# Fitting a nanobody to the exchange domain of EF1B

The surface this nanobody covers is mostly beta strand, a mix of small, greasy and polar side chains with charged residues on the nearby loops and helices. It belongs to the guanine nucleotide exchange domain of a translation elongation factor EF1B beta/delta subunit.

The target sequence: MFGSDDEDDDEAARVREERLAEYRKKKEAKPKVVAKSVVTLDVKPWDDETDMAALEKEVRGIEKDGLVWGASKLVTVGFGIKKLQINLVVEDDKISLDELQEQIQEFEDYVQSTDVAAMQKL

The starting nanobody, 122 residues long: EVQLLESGGGEVQPGGSLRLSCAASGFTLPIDFSSWYRQAPGKQREWVSVISSRGGTSYAESVKGRFTISRDNAKNTLYLQMSSLRAEDTAVYYCTSITVSDGSDVEPGEYWGQGTLVTVKP

In silico complex, binder last:
């Protein structure tokens, strides 16, 4: 009885869905520019004894309007040292990556350096 | 084959509520970010909300406090709970997902659903 596809609002939704299908087919031939980016940051510790769980917790503790943290992993860089590789979505107008990197680098007990490993617009 | 299928759209009165769902299937790479976008007739596509694989969320200013994005990982389903709906919320709502590399040769990508229509009666 209940649900988005309920009979009572079916006719208007059906007509709009048909028009939508035609519109979407035409629009998918020409992708639109989106003002958001997916970024991969590399966060390198000082040494192999750095508490990488604590490092990650500090990084993820940065909260900014327009920033969403994604998946992360530890990547071996040699000599037993691992870097944190972490994804994020940023609103291009609200988040300066340079400022974010500077803020991360202020965790001086954990973080030696940061780099933007990859970036792509949505 | 990757599929994103939206549902839950329909007609609603101003001030009403709707819950949109987006079922994901066929993904071979992990989903890192999932988003809702919307597009009203004759207008540009507008980002609405994003949720990361770790639960971080962000919202467009026009929907903050009224919309809530969530995900059920066991069901591979993304949700958008919409409340206090207004005429300007009338649009086709799209679910999107961005994947992340798992070390295989499969390239990460961005995927879009077909959309579900939400109409807020004047």
């Amino acid at each position: 009885m209940f649900g988005s596809d309920d009979e009572d609002d079916d006719e208007a939704a059906r007509v709009r869905e048909e028009r939508l299908a035609e519109y979407r087919k035409k629009k998918e031939a020409k992708p639109k520019v989106v003002a958001k980016s997916v970024v991969t940051l590399d966060v390198k510790p000082w040494d192999d004894e750095t508490d990488m769980a604590a490092l990650e917790k500090e990084v993820r503790g940065i909260e900014k309007d327009g920033l969403v943290w994604g998946a992360s992993k530890l990547v071996t860089v040699g000599f037993g040292i691992k870097k944190l590789q972490i994804n994020l979505v940023v609103e291009d107008d609200k988040i300066s990556l340079d400022e974010l990197q500077e803020q991360i680098q202020e965790f001086e007990d954990y973080v030696q350096s940061t780099d933007v490993a990859a970036m792509q617009k949505l | 084959e990757v599929q994103l299928l939206e549902s839950g759209g329909g007609e609603v009165q101003p001030g009403g509520s709707l819950r949109l769902s987006c079922a994901a299937s066929g993904f071979t790479l992990p989903i890192d970010f999932s988003s809702w976008y919307r597009q009203a007739p004759g207008k540009q596509r507008e980002w609405v909300s994003v949720i990361s694989s770790r639960g971080g969320t962000s919202y467009a200013e026009s929907v903050k406090g009224r919309f809530t994005i969530s995900r059920d990982n066991a069901k591979n389903t993304l949700y958008l709970q919409m409340s206090s709906l207004r005429a300007e919320d009338t649009a086709v709502y799209y679910c999107t997902s961005i994947t992340v590399s798992d070390g295989s040769d499969v390239e990460p990508g961005e995927y879009w659903g077909q959309g579900t229509l939400v109409t807020v009666k004047p």

Every structure and binding outcome here is computed, and nothing was measured. Each mutant is built on the best design so far, called the working design, and compared with it.

## 1. D32->N

In the binder's CDR1 loop, D32 rests against target G70 and A71 and hydrogen-bonds to the target's A71 backbone and N87. Would D32->N hurt the binder's grip?

Yes, predicted binding is far weaker, and the mutant cannot be placed reliably on the target. Asparagine is about the same size as aspartate, which suggests that the charge or the hydrogen-bond-accepting oxygens matter here. D32 stays.

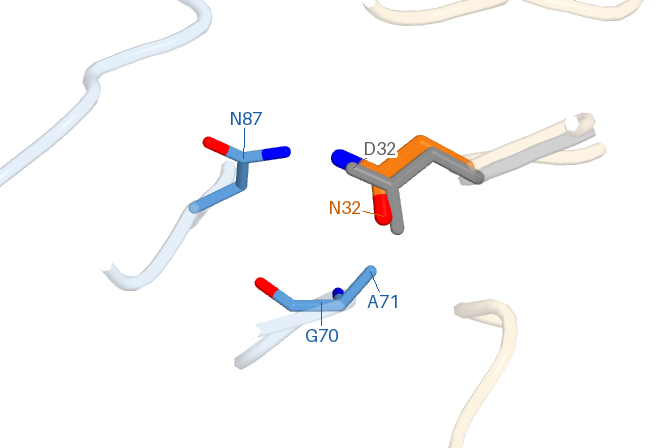
D32->N laid onto the earlier pose near target G70, A71 and N87, with the old side chain gray, the new one orange and target residues blue. These views use one predicted model apiece and draw its polar contacts as dashes; the description keeps to bonds found in a majority of the models.

## 2. S58->Q + G109->Q

Binder S58, in CDR2, only grazes target G66, V68 and E91, while G109 in CDR3 has no steady contact. Is S58->Q + G109->Q a gain, a loss or neutral?

It is a large predicted gain, and both changes enter the working design. Q58 packs against target V68, and Q109 still has no lasting partner. As the pose shifts, binder W47 leaves target E91, binder V50 loosens from target V68, and binder E61 moves away from the like-charged target D65. Glutamine's longer reach at 58 and the reduced repulsion may help, though neither change is tested alone.

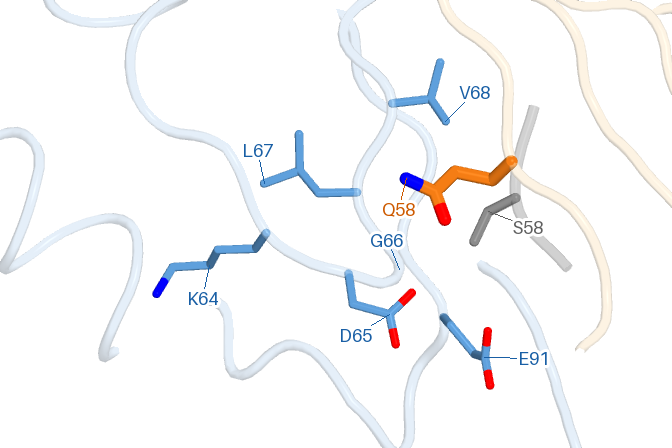
S58->Q beside target G66, V68 and E91.

## 3. F33->A + T57->L

Binder F33, in CDR1, lies across target V38, V68, W69, G70, N87, L88 and V89. T57 in CDR2 just brushes target V68. Does F33->A + T57->L make a stronger binder, a weaker one or no difference?

The prediction is a far weaker binder with no dependable pose, so the pair is dropped. Stripping the ring from so broad a patch is the likely cause, but the leucine may contribute.

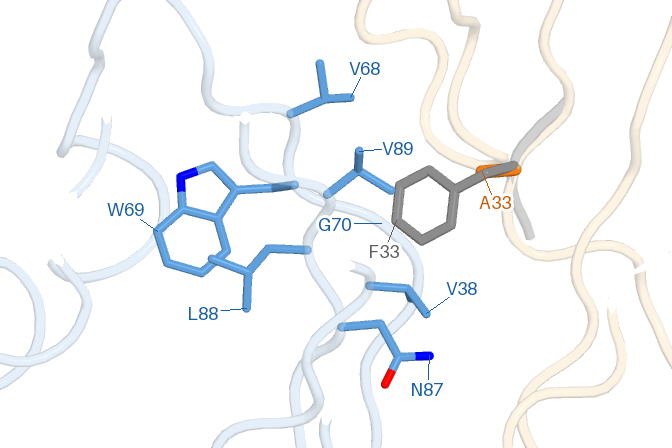
F33->A laid onto the earlier pose, with target V38, V68, W69 and V89.

## 4. F33->L + S52->D

Alongside the patch covered by binder F33, S52 of CDR2 hydrogen-bonds to the backbone of target W69. How does F33->L + S52->D rate?

It is most likely very harmful: predicted binding falls steeply, and no convincing complex forms. Leucine is greasy but lacks the flat ring, and aspartate may sit poorly against the target backbone. Either could be responsible, and neither is kept.

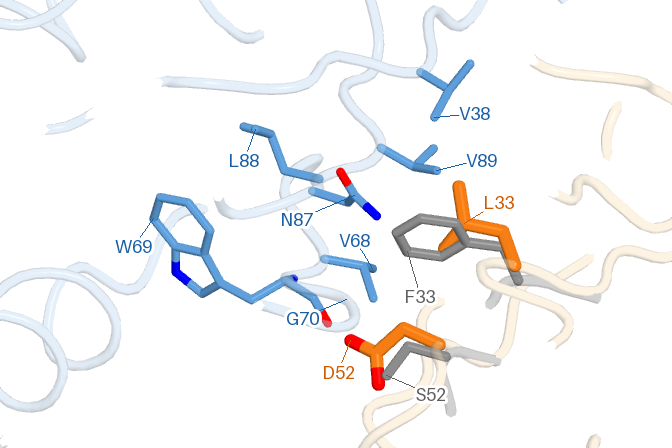
F33->L + S52->D laid onto the earlier pose, with target V68, W69, G70 and N87.

## 5. D32->E

Binder D32 sits against target G70 and A71, with hydrogen bonds to A71 and N87. What is the expected effect of D32->E, which keeps the charge and adds a carbon?

It is expected to diminish binding greatly, and is set aside. E32 retains the hydrogen bonds, but the pose moves and packing on target G70 goes. A new salt bridge from binder D102 to target K73 does not compensate. Charge alone seems insufficient, perhaps because the longer chain displaces the binder.

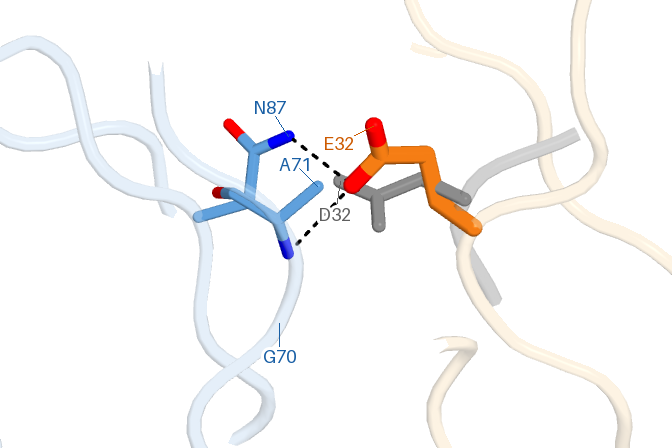
D32->E beside target G70, A71 and N87.

## 6. F33->V + S52->W

Binder F33 covers the patch around target V68 and V89, and binder S52 bonds to the target's W69 backbone. How does F33->V + S52->W compare with the working design?

Its predicted affinity falls far short, and its placement is uncertain. Valine probably underfills the ring's space while tryptophan crowds the serine's, although the effects cannot be separated. Both are discarded.

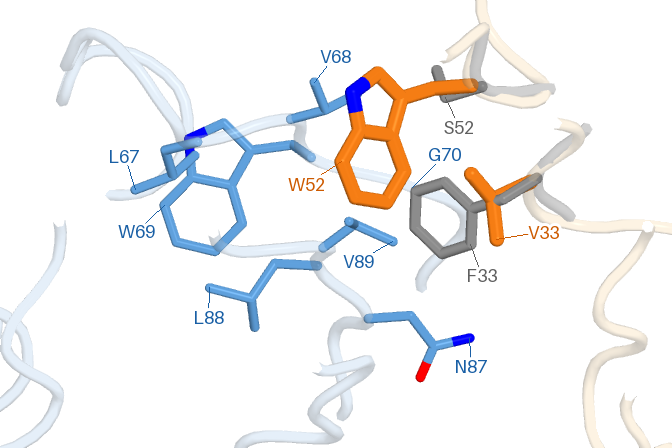
F33->V + S52->W laid onto the earlier pose, with target L67, V68, W69 and V89.

## 7. D32->V + S53->I

Binder D32 hydrogen-bonds to target A71 and N87, and S53 of CDR2 lightly touches target G70 and A71. Would D32->V + S53->I loosen the binder's hold?

Yes, modelled binding weakens sharply, with no trustworthy pose, so the working design stands. Valine's side chain cannot make aspartate's hydrogen bonds, which could explain the loss. Isoleucine's bulk may add to it.

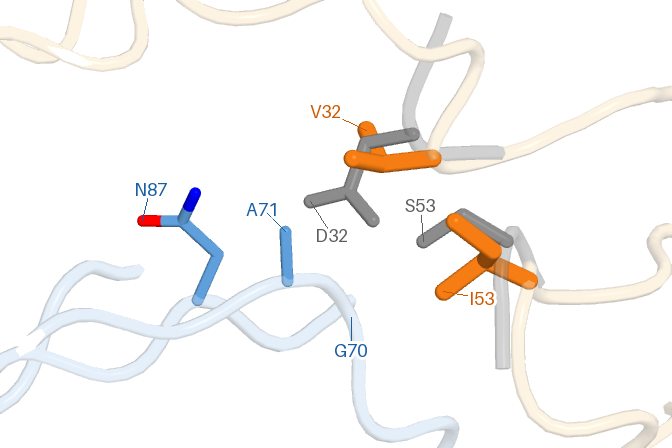
D32->V + S53->I beside target G70, A71 and N87.

## 8. I98->V

In the binder's CDR3, I98 packs against target V38 and L122. Does trimming it by a carbon with I98->V count as a gain, a loss or neutral?

The prediction is neutral, and I98 is retained. The pose shifts, and V98 only skims target L122. A slightly smaller branched side chain appears tolerable despite the lighter contact.

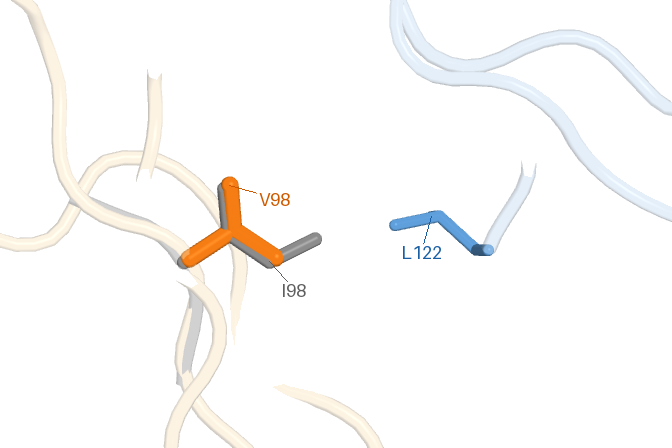
I98->V near target L122, with the old binder laid onto the new pose.

## 9. V50->F + I98->M

Binder V50, in CDR2, hardly reaches target V68, while binder I98 leans on target V38 and L122. Is the V50->F + I98->M mutant stronger, weaker or unchanged?

It is computed to be far weaker and is not kept. F50 reaches target V89 and M98 keeps isoleucine's partners, but the binder shifts and its F33 loses target V68 and W69. The added bulk may pry F33 from its seat, though neither change can be blamed individually.

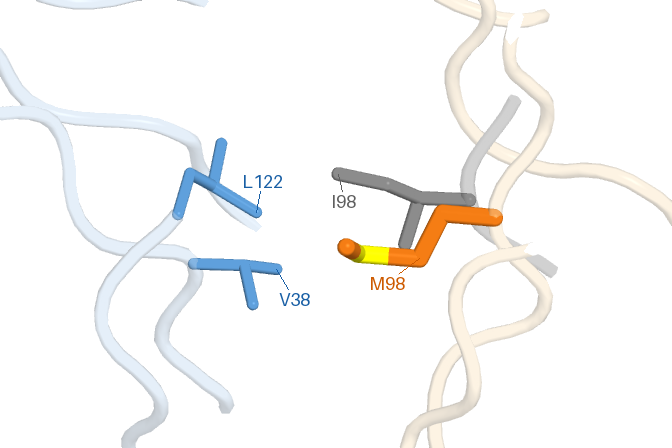
I98->M beside target V38 and L122.

## 10. I98->A

I98->A cuts the binder side chain that meets target V38 and L122 down to a methyl group. How should we rate it?

It is very harmful, by the prediction, so isoleucine stays. A98 has no stable contact, and in the altered pose binder R54 loses its salt bridge to target E56. Since valine is tolerated, this position probably needs a minimum of hydrophobic bulk.

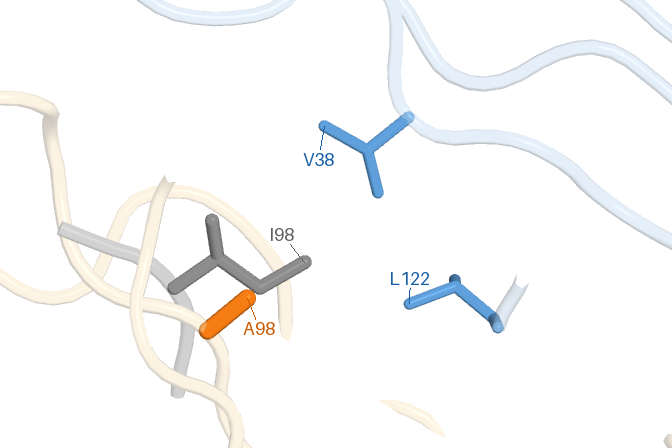
I98->A beside target V38 and L122.

## 11. F33->Y

The ring of binder F33 touches target V38, V68 to G70 and N87 to V89. What should we expect from F33->Y, which adds a hydroxyl?

Binding is expected to drop greatly, and no reliable pose emerges. The site may have neither room nor a hydrogen-bond partner for the hydroxyl. This change comes alone, so it shows how selective position 33 is in these models. F33 remains.

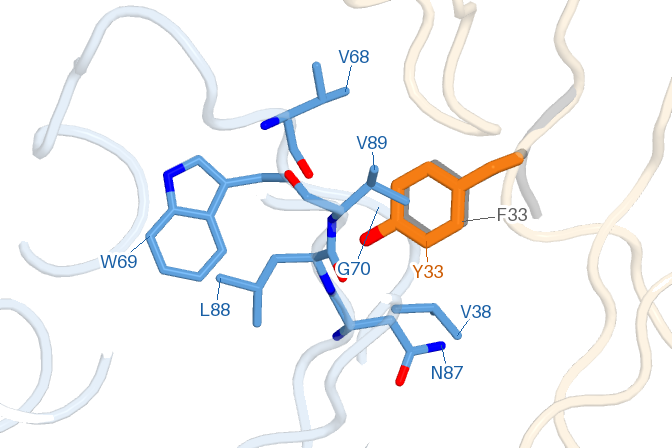
F33->Y laid onto the earlier pose, with target V38, V68, N87 and V89.

## 12. S104->Y

Binder S104, in CDR3, makes only glancing contact with target K73. How does S104->Y compare with the working design?

It comes out ahead in predicted affinity and is carried forward. Y104 hydrogen-bonds to target D42 and K83 and packs against target A117. The pose adjusts so that binder S101 bonds to target T40 and, through its backbone, to target N87, while the backbone of binder D102 bonds to target Q85. Tyrosine's reach may help settle the whole loop onto the strands.

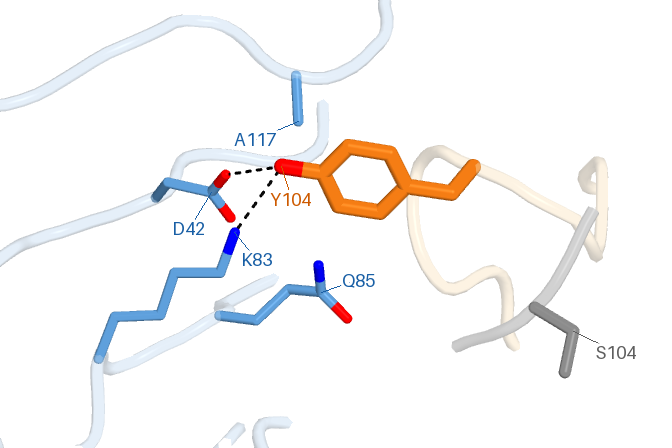
S104->Y near target D42, K83, Q85 and A117, with the old binder laid onto the new pose.

## 13. Q58->M

Binder Q58 now hydrogen-bonds to the backbone of target G66 and rests on target V68. Would Q58->M hurt the grip?

No, predicted binding holds about steady, and Q58 stays. M58 packs against target G66, V68 and E91, and binder Q44 picks up target V33. The extra packing plausibly offsets the lost hydrogen bond.

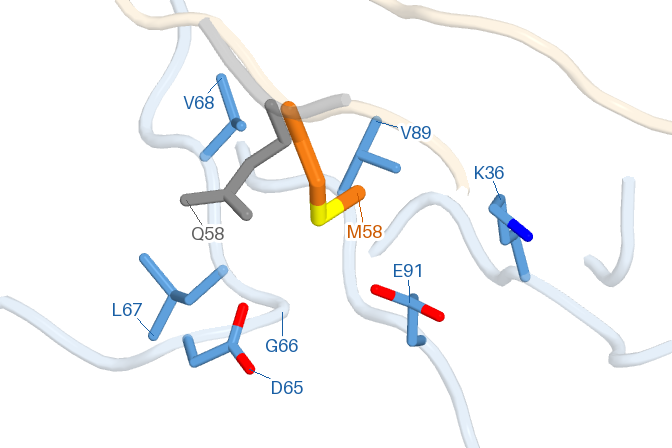
Q58->M beside target G66, V68 and E91.

## 14. D102->Y

Binder D102, in CDR3, uses its backbone to hydrogen-bond to target Q85. Is D102->Y a gain, a loss or neutral?

It is a predicted gain and joins the working design. Y102 lies against target S72 and K73 and hydrogen-bonds to the target's S72 backbone and N87. In the shifted pose, binder I98 meets target V38, binder V100 meets target N87, and the backbone of binder G103 bonds to target Q85.

The binder gives up hydrogen bonds from Q58 to target G66 and from S101 to target T40, plus the salt bridge from its K64 to target D65. A side chain that both packs and bonds seems worth that trade.

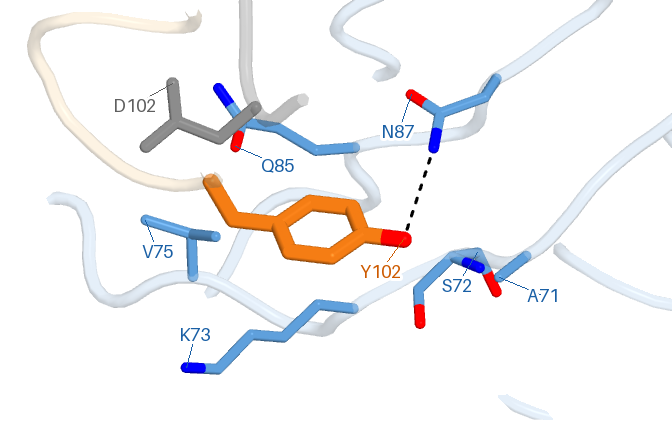
D102->Y near target S72, K73, Q85 and N87, with the old binder laid onto the new pose.

## 15. G103->W

Binder G103 has no side chain and holds target Q85 through its backbone. Does G103->W give a stronger binder, a weaker one or no change?

The modelled binder is far weaker, so glycine is kept. W103 packs against target S72, K73 and Q85 and bonds to Q85, and the earlier links to target G66 and D65 return. However, binder Y102 loses target S72, binder F33 loses target V68, and binder K64 nears the like-charged target K94. Tryptophan appears to win its contacts by displacing more useful ones.

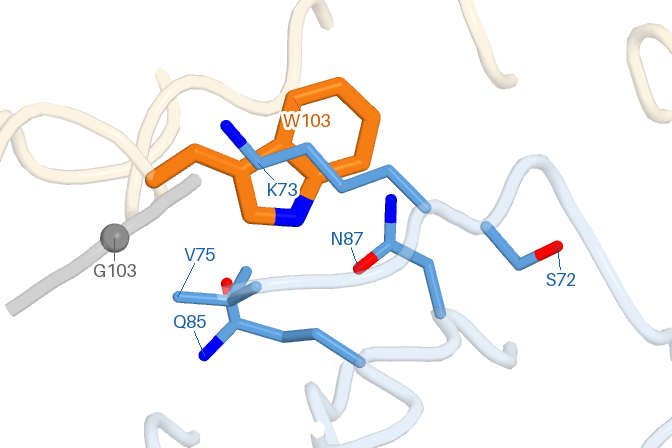
G103->W beside target S72, K73 and Q85.

## 16. D32->H

Binder D32 still packs against target G70 and A71 and bonds to the target's A71 backbone and N87. How does D32->H rate?

It is predicted to be very harmful and is rejected. H32 touches target A71 without the hydrogen bonds, and the pose shifts, taking binder F33 off target V68. The larger ring probably cannot reproduce aspartate's geometry.

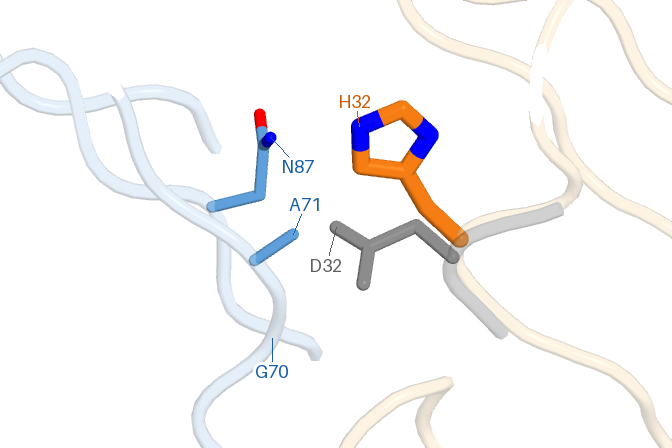
D32->H beside target G70, A71 and N87.

## What this target wants

The best design carries S58->Q + D102->Y + S104->Y + G109->Q. It is predicted to bind far better than the start, with a confidently modelled interface.

Its sequence: EVQLLESGGGEVQPGGSLRLSCAASGFTLPIDFSSWYRQAPGKQREWVSVISSRGGTQYAESVKGRFTISRDNAKNTLYLQMSSLRAEDTAVYYCTSITVSYGYDVEPQEYWGQGTLVTVKP

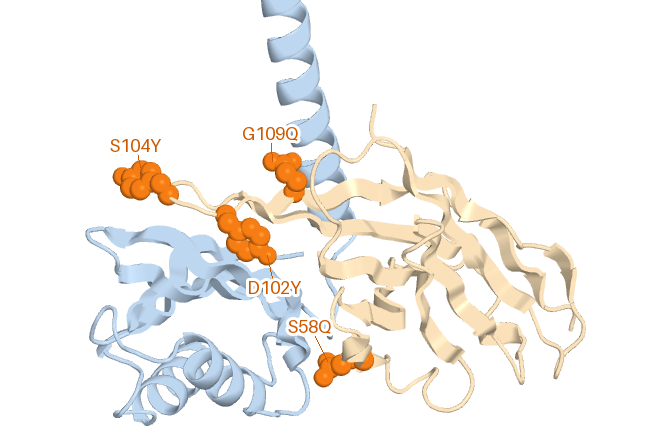
The final complex, with the target pale blue, the binder pale orange and side chains that differ from the start as orange spheres.

The predictions favor a precise CDR1 anchor. Binder position 32 wants a short, charged aspartate facing target A71 and N87, and asparagine, glutamate and histidine each do far worse. Position 33 wants phenylalanine on the patch around target V38, V68 and V89, where even tyrosine fares poorly.

In CDR2, glutamine and methionine serve about equally at 58, against target V68. Serine at 52 supplies a hydrogen bond to the target's W69 backbone, although its replacements are only tested alongside changes to binder F33.

In CDR3, the predictions favor isoleucine or valine at 98, near target L122, and tyrosines at 102 and 104 with glycine between them. Y102 engages target S72, K73 and N87. Y104 helps when introduced but is not among the final model's steady contacts, so its lasting role is less clear.

The models argue against altering the CDR1 anchor, shrinking 98 to alanine, or adding bulk that unseats binder F33 or Y102, even when that bulk makes new contacts of its own.